# Side-chain substitutions in a minibinder against integration host factor subunit alpha

Target, integration host factor subunit alpha from unclassified Ackermannviridae (possibly a single domain): MDKQTFVKAIAEKTGLTQTGVEAFLKAQTEVIHEVVAAGDEVKVAGIKISTKDVAERAYPIPGKPGETKTVPAHRAPKLTVLQALKDAAK

Starting design, an 81-residue minibinder: GSEDFEEVRKLLRLFRFQAEEELREAKSPKEAARVIRIYILIARRLQRQFGGEDSPEVREAFESLLAKLEALLELVERESQ

The predicted pose of the binder on its target:
């Protein structure tokens, strides 16, 4: 299912225009990104969206023996599937 | 126009439905407060997009919603302490 078909399905269920649905989903996405960027978490659609800390790590460079590339410590997104979504998939 | 206000009414119905569902799943006042803060942020973005100065009904709808959410947040935060 592509995004346009998903938007149309919501519009049919809610009575909104597709433009109205797109505006709501855009606002929701922007807020999720802000929350995650602040290191907080949000639950939506049966998913918990949060962050995890990833330690600095050095990787060997293919074709260059004894040389490494360092990836500095950073935050990464973390997704946790909640029970309601697990149940929907059964 | 009246078409804009009707679209906002439907949008706030979707907003309310989603907020109420997430609040029902909150397992603590702390979790409920987190949900309310998220929906305040969503409401402010929708207000920016739809709360044109030329529609006092739309402006009042968003202001009333935000006032209610902020009052509820304060109540819930008191319970989480």
């Amino acid at each position: 299912m592509d995004k346009q078909t998903f938007v149309k399905a919501i519009a049919e269920k809610t009575g909104l225009t597709q433009t109205g649905v797109e505006a709501f989903l855009k606002a929701q996405t922007e807020v999720i990104h802000e929350v995650v960027a602040a290191g907080d978490e949000v639950k939506v659609a049966g998913i918990k969206i949060s962050t995890k800390d990833v330690a600095e790590r050095a990787y060997p460079i293919p074709g260059k023996p004894g040389e490494t590339k360092t990836v500095p410590a950073h935050r990464a997104p973390k997704l946790t599937v909640l029970q309601a979504l697990k149940d929907a998939a059964k | 126009g009246s078409e804009d206000f009707e679209e906002v009414r439907k949008l706030l119905r979707l907003f309310r439905f989603q907020a109420e569902e997430e609040l029902r799943e909150a397992k603590s006042p702390k979790e409920a407060a987190r949900v309310i803060r998220i929906y305040i942020l969503i409401a402010r973005r929708l207000q920016r997009q739809f709360g044109g100065e030329d529609s006092p009904e739309v402006r009042e709808a968003f202001e009333s919603l935000l006032a209610k959410l902020e009052a509820l947040l304060e109540l819930v935060e008191r319970e989480s302490q």

The site comprised target helix residues Thr14, Gly20, Ala23, Phe24, Lys26, Ala27, Glu30, Val31, Glu34 and Val35, loop residues Gly15, Leu16, Thr17, Asp40 and Glu41, and strand residues Val42 and Lys43. All structures and outcomes were computed, and none was measured in a laboratory.

Each trial made substitutions in the best binder so far, called the reference, and was compared with it. The starting design, the initial reference, could not be placed on the target with confidence.

## 1. Positions 7, 15 and 50

Aspartate in place of Glu7, valine in place of Phe15 and tyrosine in place of Phe50 ranked far better and gave a new reference. A defined interface appeared. In the binder's first helix, Val15 packed against target Phe24, and Asp7 grazed target Leu16 and Thr17. In its second helix, Tyr50 brushed target Gly20 and Ala23. The gain could not be assigned to any one substitution.

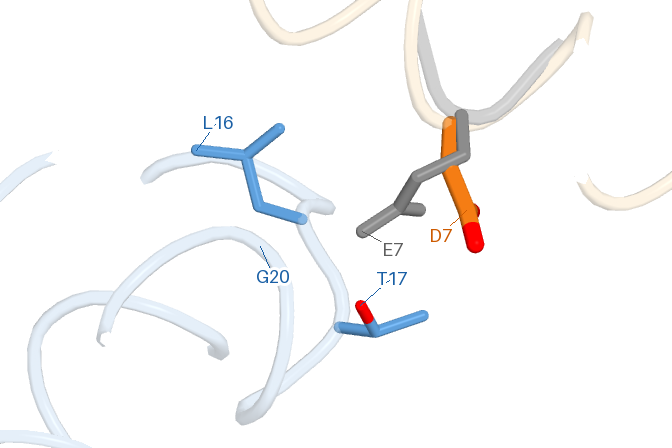
Aspartate in place of Glu7 near target Leu16, Thr17 and Gly20, with the old side chain gray, the new one orange and target residues blue. In every panel, a dashed line is a polar contact in that particular model; the discussion ignores those that don't recur across predictions.

## 2. Positions 34 and 49

Glutamate in place of Arg34 and aspartate in place of Gln49, both in the second helix, were predicted to be very harmful, and the reference stood. No reliable placement remained. Arg34 had formed salt bridges with target Asp40 and Glu41, which would probably repel a glutamate. Gln49 had packed on target Ala23 and hydrogen-bonded to its backbone, a bond that a charged aspartate cannot donate.

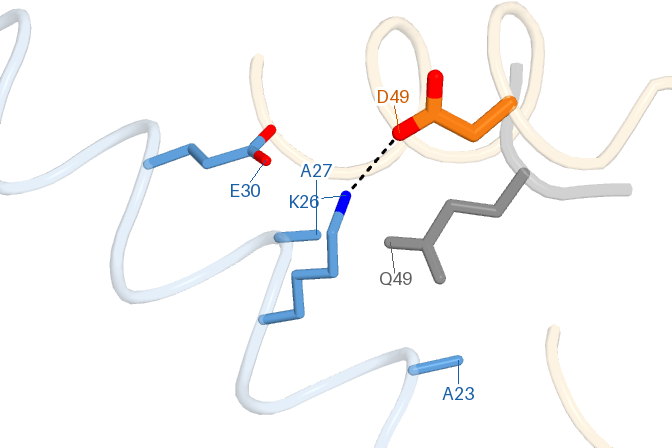
Aspartate in place of Gln49, with target Ala23, Lys26, Ala27 and Glu30.

## 3. Positions 18 and 34

With glutamate in place of Gln18 and lysine in place of Arg34, the design ranked worse and was dropped. Position 18, in the first helix, lost its faint contact with target Phe24. Lys34 kept the positive charge but found no lasting partner, suggesting that target Asp40 and Glu41 suited arginine's longer reach and broad guanidinium group. Binder Asp7 gained a hydrogen bond to the backbone of target Thr17.

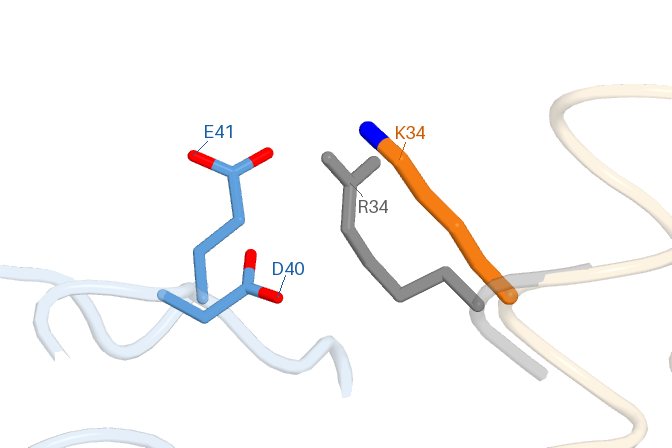
Lysine in place of Arg34, with target Asp40 and Glu41.

## 4. Positions 34 and 50

Lysine in place of Arg34, paired with isoleucine in place of Tyr50, was far inferior by the score and was discarded. The binder no longer had a dependable position. Tyr50 had only skimmed target Gly20 and Ala23, yet the drop exceeded that in trial 3, so its ring may have mattered more than those contacts implied.

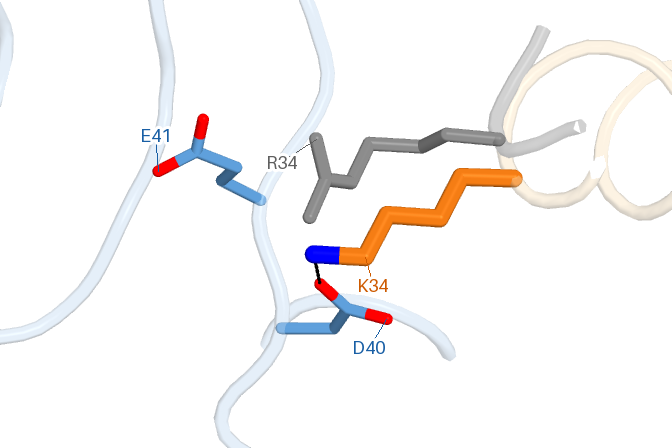
Target Asp40 and Glu41 beside lysine in place of Arg34.

## 5. Positions 11, 41 and 49

Tyrosine in place of Leu11, isoleucine in place of Leu41 and alanine in place of Gln49 ranked far worse, leaving the reference unchanged. The placement became uncertain. Leu11, in the first helix, had packed on target Leu16 and Phe24, and Leu41, in the second, on target Val31 and Glu34. A bulky ring or a β-branched side chain may have fitted these surfaces poorly, and alanine could not reproduce the Gln49 hydrogen bond.

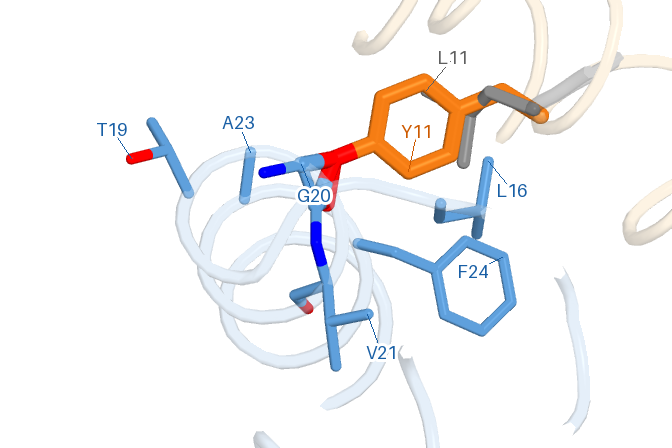
Tyrosine in place of Leu11, with target Leu16, Gly20, Ala23 and Phe24.

## 6. Positions 22 and 45

Glutamine in place of Glu22 and lysine in place of Arg45 were together predicted to be helpful, and both were carried forward. In the first helix, Glu22 had only grazed target Lys43, whereas Gln22 hydrogen-bonded to its backbone, plausibly through the amide donor that glutamate lacks.

In the second helix, Lys45 preserved arginine's salt bridges to target Glu30 and Glu34 and its packing on Ala27 and Glu30, and also packed on Val31. Elsewhere, binder Asp7 bonded to the backbone of target Thr17, and binder Lys10 settled against target Gly15 and Leu16.

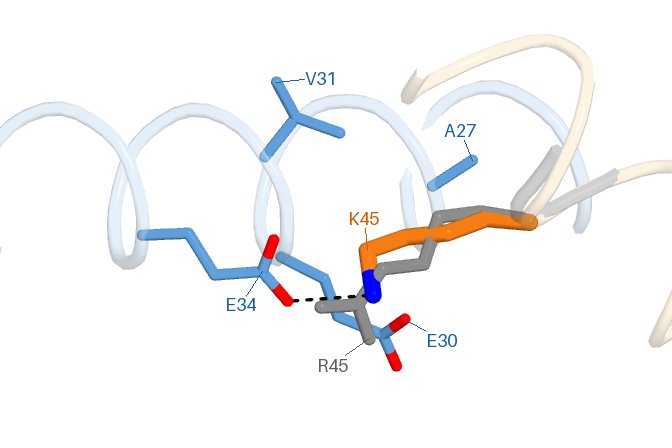
Lysine in place of Arg45, with target Ala27, Glu30, Val31 and Glu34.

## 7. Positions 22 and 34

Glutamate in place of Gln22 and histidine in place of Arg34 ranked worse and were not kept. Position 22 lost its bond to the backbone of target Lys43. His34, shorter and mostly neutral, hydrogen-bonded to the backbone of target Glu41 but gave up the salt bridges to Asp40 and Glu41. Binder Lys10 and Leu14 also lost packing on target Gly15 and Phe24, respectively.

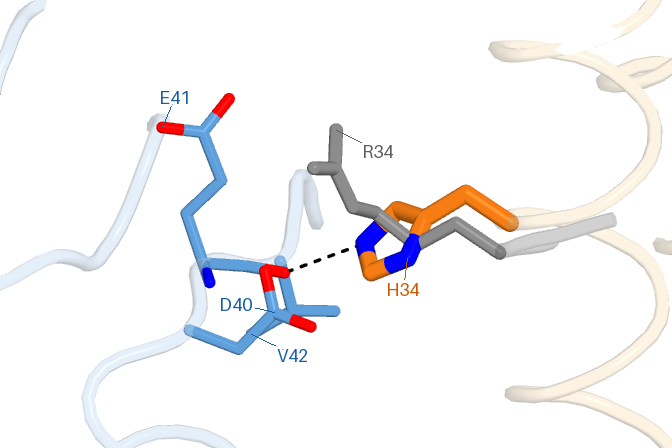
Histidine in place of Arg34, with target Asp40, Glu41 and Val42.

## 8. Positions 11 and 45

The design with methionine in place of Leu11 and valine in place of Lys45 was inferior by the score, so the reference was retained. Met11 kept leucine's packing on target Leu16 and Phe24 and added Gly20. Val45 still packed on target Ala27 and Glu30, but lost Val31 and the salt bridges. Binder Arg48 paired with target Glu30 instead, while binder Leu14 left target Phe24 and Gln22 lost its backbone bond.

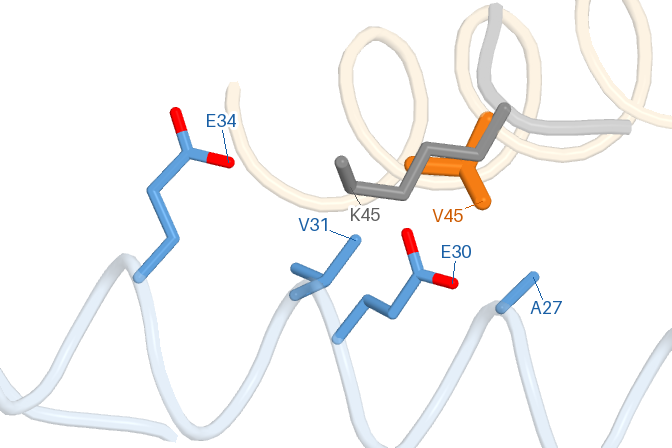
Valine in place of Lys45, with target Ala27, Glu30, Val31 and Glu34.

## 9. Positions 14, 42 and 45

Valine in place of Leu14, with tyrosine in place of both Ile42 and Lys45, ranked far worse and was set aside. No trustworthy complex emerged. Leu14 had packed on target Phe24 from the first helix, and Ile42 on target Val31 from the second. Rings on neighboring helical turns may have crowded the interface, and Tyr45 offered no charge for target Glu30 and Glu34.

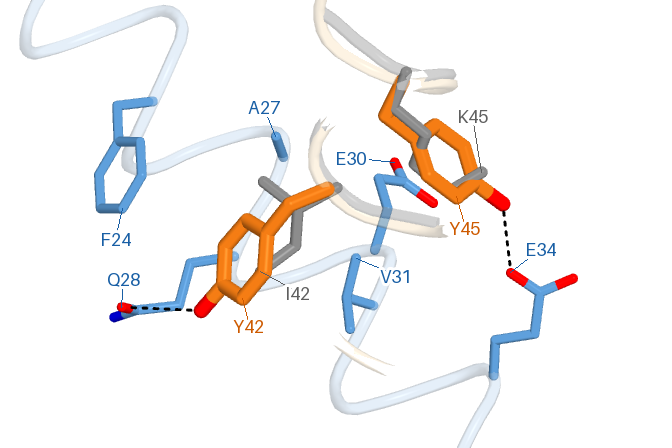
Tyrosines in place of Lys45 and Ile42, with target Phe24, Ala27, Glu30, Val31 and Glu34.

## 10. Position 45

Valine in place of Lys45, on its own, was predicted to be very harmful and was rejected. Val45 packed only on target Ala27, and binder Lys10 lost its packing on target Gly15. Binder Arg48 again paired with target Glu30, without rescuing the design. Position 45 therefore appeared to need a long, positively charged side chain. The smaller drop in trial 8 suggested that Met11 had partly compensated.

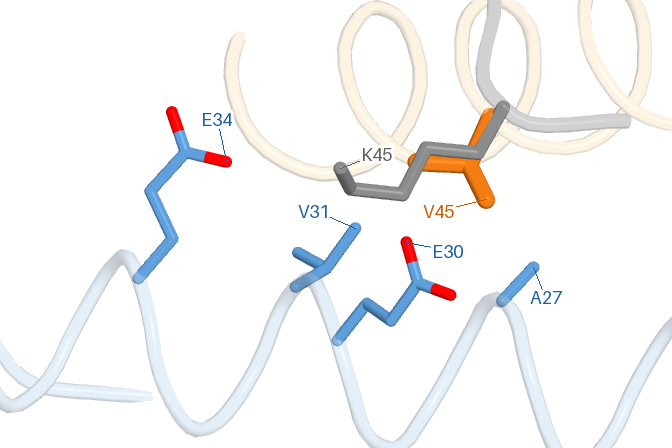
Target Ala27, Glu30, Val31 and Glu34 around valine in place of Lys45.

## 11. Position 38

Histidine in place of Ile38, in the second helix, ranked far worse, and isoleucine stayed. Ile38 had packed on target Val42. His38 reached Val31 as well, although binder Lys10 lost its packing on target Gly15. A polar ring between valines probably paid for shedding water without gaining hydrogen bonds in return.

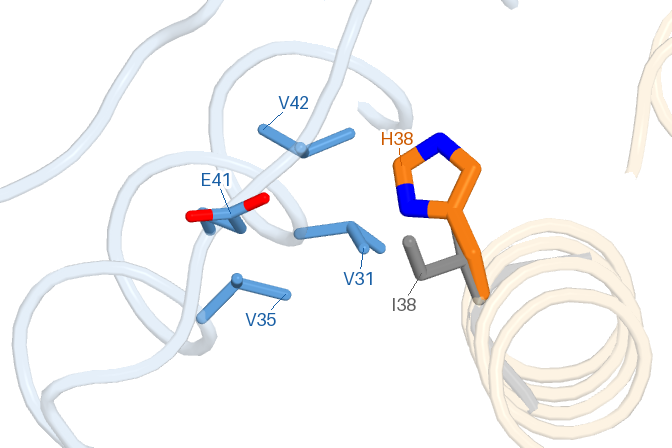
Histidine in place of Ile38, with target Val31, Val35, Glu41 and Val42.

## 12. Positions 7 and 41

Serine in place of Asp7 and tyrosine in place of Leu41 were far inferior by the score, and neither was adopted. Confidence in the placement was lost. Asp7 had packed on target Thr17 and hydrogen-bonded to both its side chain and its backbone, which the shorter serine might not manage. Tyrosine may also have been too large for leucine's spot against target Val31.

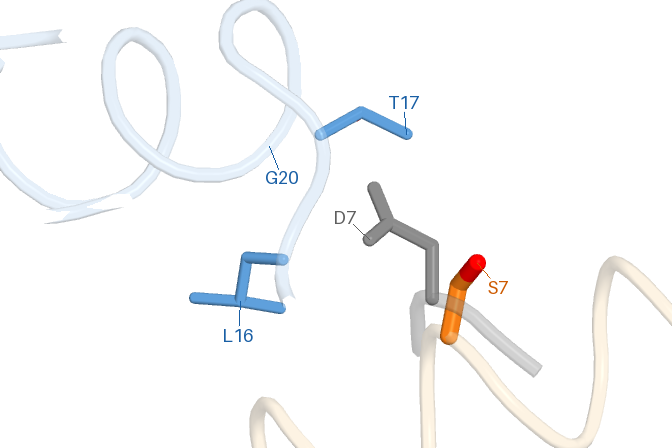
Serine in place of Asp7, with target Leu16, Thr17 and Gly20.

## 13. Position 17

Alanine in place of Phe17 ranked better and entered the reference. Neither side chain at this first-helix position made lasting contact with the target, so the contacts did not explain the gain. Alanine's strong preference for helices was one possible reason.

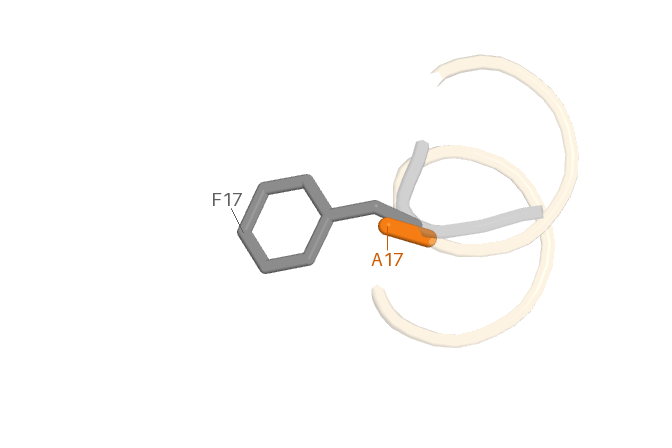
Alanine in place of Phe17, with no target residue close enough to be drawn.

## 14. Positions 7, 10 and 34

Glutamate in place of Asp7, phenylalanine in place of Lys10 and aspartate in place of Arg34 were predicted to be very harmful, and the reference held. The binder could not be positioned reliably. Glutamate may have been too long for the bonds to target Thr17. Lys10 had packed on target Leu16 and hydrogen-bonded to the Gly15 backbone, a bond that phenylalanine's ring cannot make. Asp34 probably repelled target Asp40 and Glu41.

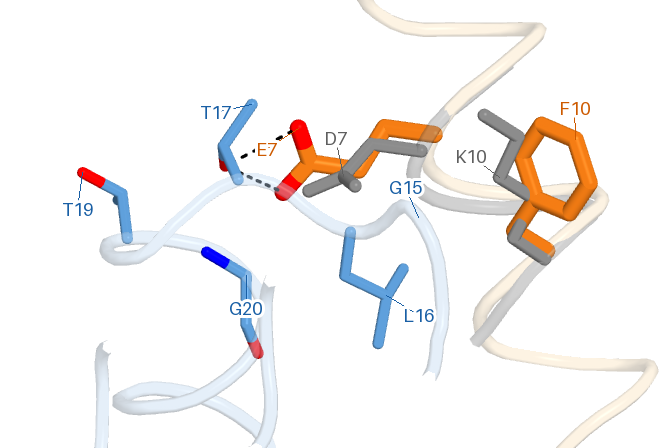
Glutamate in place of Asp7 and phenylalanine in place of Lys10, with target Gly15, Leu16 and Thr17.

## 15. Positions 10 and 42

Histidine in place of Lys10 and tyrosine in place of Ile42 ranked far worse and were abandoned. His10 kept the bond to target Gly15 but lost the packing on Leu16. Tyr42 extended beyond target Val31 to Phe24, Ala27 and Gln28, hydrogen-bonding to the last, and binder Gln49 gained packing on target Lys26.

However, binder Leu14 and Val15 left target Phe24, and binder Glu31 lost its salt bridge with target Lys43. The larger ring may have made its contacts by displacing others.

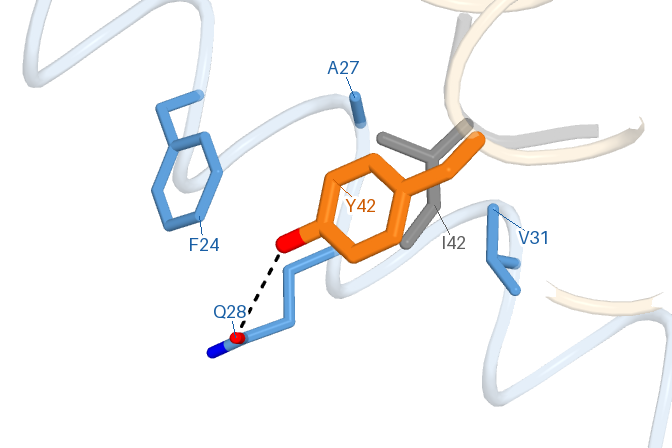
Tyrosine in place of Ile42, with target Phe24, Ala27, Gln28 and Val31.

## 16. Positions 1, 4 and 14

Serine in place of Gly1, valine in place of Asp4 and isoleucine in place of Leu14 were superior by the score and formed the new reference. Positions 1 and 4, at the binder's amino terminus, had no persistent target contact before or after. Ile14 packed on target Thr14 and Leu16, whereas leucine had used Phe24. Binder Glu3 gained packing on target Thr17, and Val15 left target Phe24. A closer fit around the target's Gly15–Thr17 loop may have helped, though no substitution was tested separately.

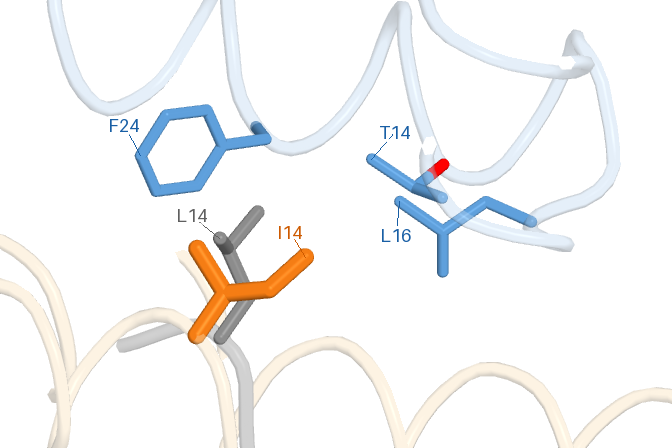
Isoleucine in place of Leu14, with target Thr14, Leu16 and Phe24.

## 17. Positions 11 and 22

Glycine in place of Leu11 and aspartate in place of Gln22 were predicted to be harmful and were not retained. Leu11 had covered target Leu16, Gly20 and Phe24, whereas glycine, which has no side chain and tends to destabilize helices, only brushed Leu16. Asp22 lost the bond to the backbone of target Lys43. Binder Val15 returned to target Phe24, but Lys10 lost its packing on target Leu16.

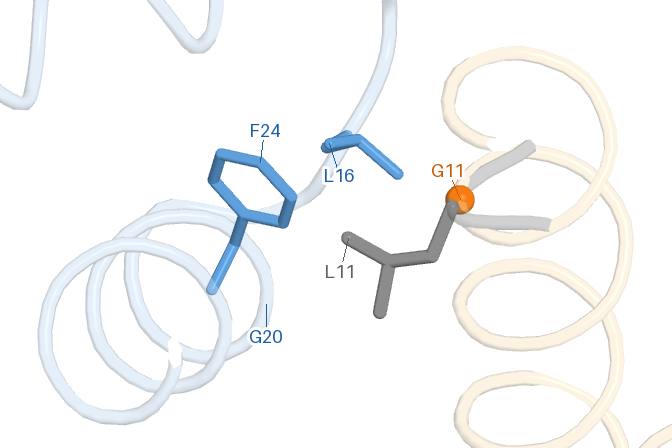
Glycine in place of Leu11, with target Leu16, Gly20 and Phe24.

## 18. Positions 30 and 49

Arginine in place of Lys30 and isoleucine in place of Gln49 were predicted to be harmless, ranking about level with the reference, which was kept. Position 30, in the second helix, made no lasting target contact either way. Ile49 gave up the backbone bond to target Ala23 but packed on Ala23 and Lys26, and binder Arg48 paired with target Glu30. These gains may have offset the lost bond.

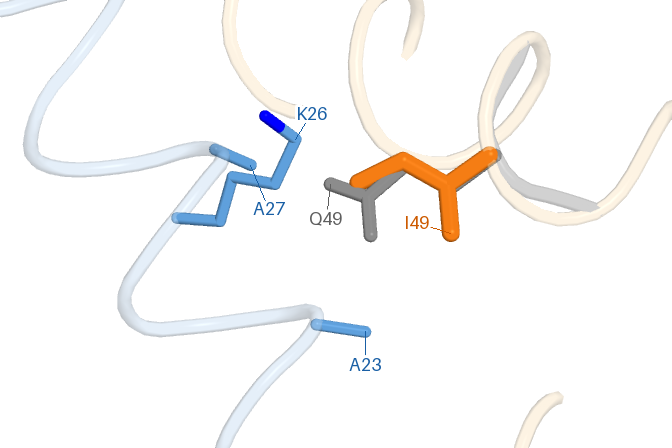
Isoleucine in place of Gln49, with target Ala23, Lys26 and Ala27.

## The final design and what the target favored

The best design came from trial 16 and carried the substitutions of trials 1, 6, 13 and 16. It ranked far better than the start, and its interface was predicted with confidence.

Final design: SSEVFEDVRKLLRIVRAQAEEQLREAKSPKEAARVIRIYILIARKLQRQYGGEDSPEVREAFESLLAKLEALLELVERESQ

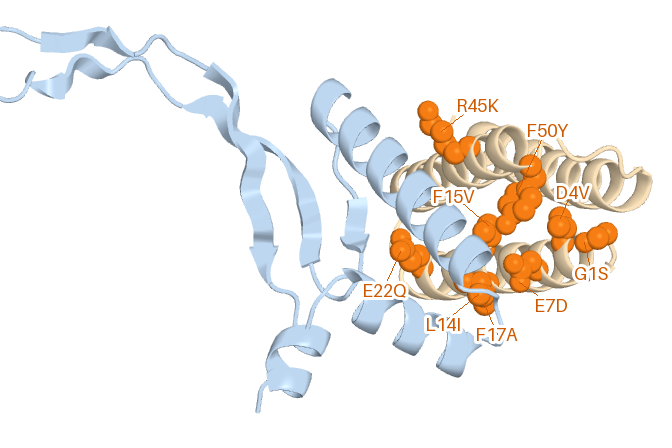
The final complex, with the target pale blue, the binder pale orange and side chains that differ from the start as orange spheres.

The predictions favored a nonpolar center of aliphatic side chains. Binder Leu11 and Ile14 covered the patch around target Leu16, Leu46 lay on target Ala23, Phe24 and Ala27, and Ile38, Leu41 and Ile42 met target Val42 and Val31. At one edge, binder Gln49 and Tyr50 rested on target Ala23, and position 49 appeared to tolerate isoleucine.

Around this center, they favored long cations facing the target's acids: lysine at binder position 45 for Glu30 and Glu34, and arginine at 34 for Asp40 and Glu41. Binder Glu31 complemented target Lys43. Aspartate at 7, lysine at 10 and glutamine at 22 supplied hydrogen bonds to the target backbone at Thr17, Gly15 and Lys43, respectively.

The clearest things to avoid, each tested alone, were valine at binder position 45 and histidine at 38. With less certainty, because other substitutions accompanied them, the predictions also disfavored any tested replacement of Arg34, acids at 22, glycine at 11, and tyrosine at 11, 41 or 42, even where a larger side chain touched more of the target.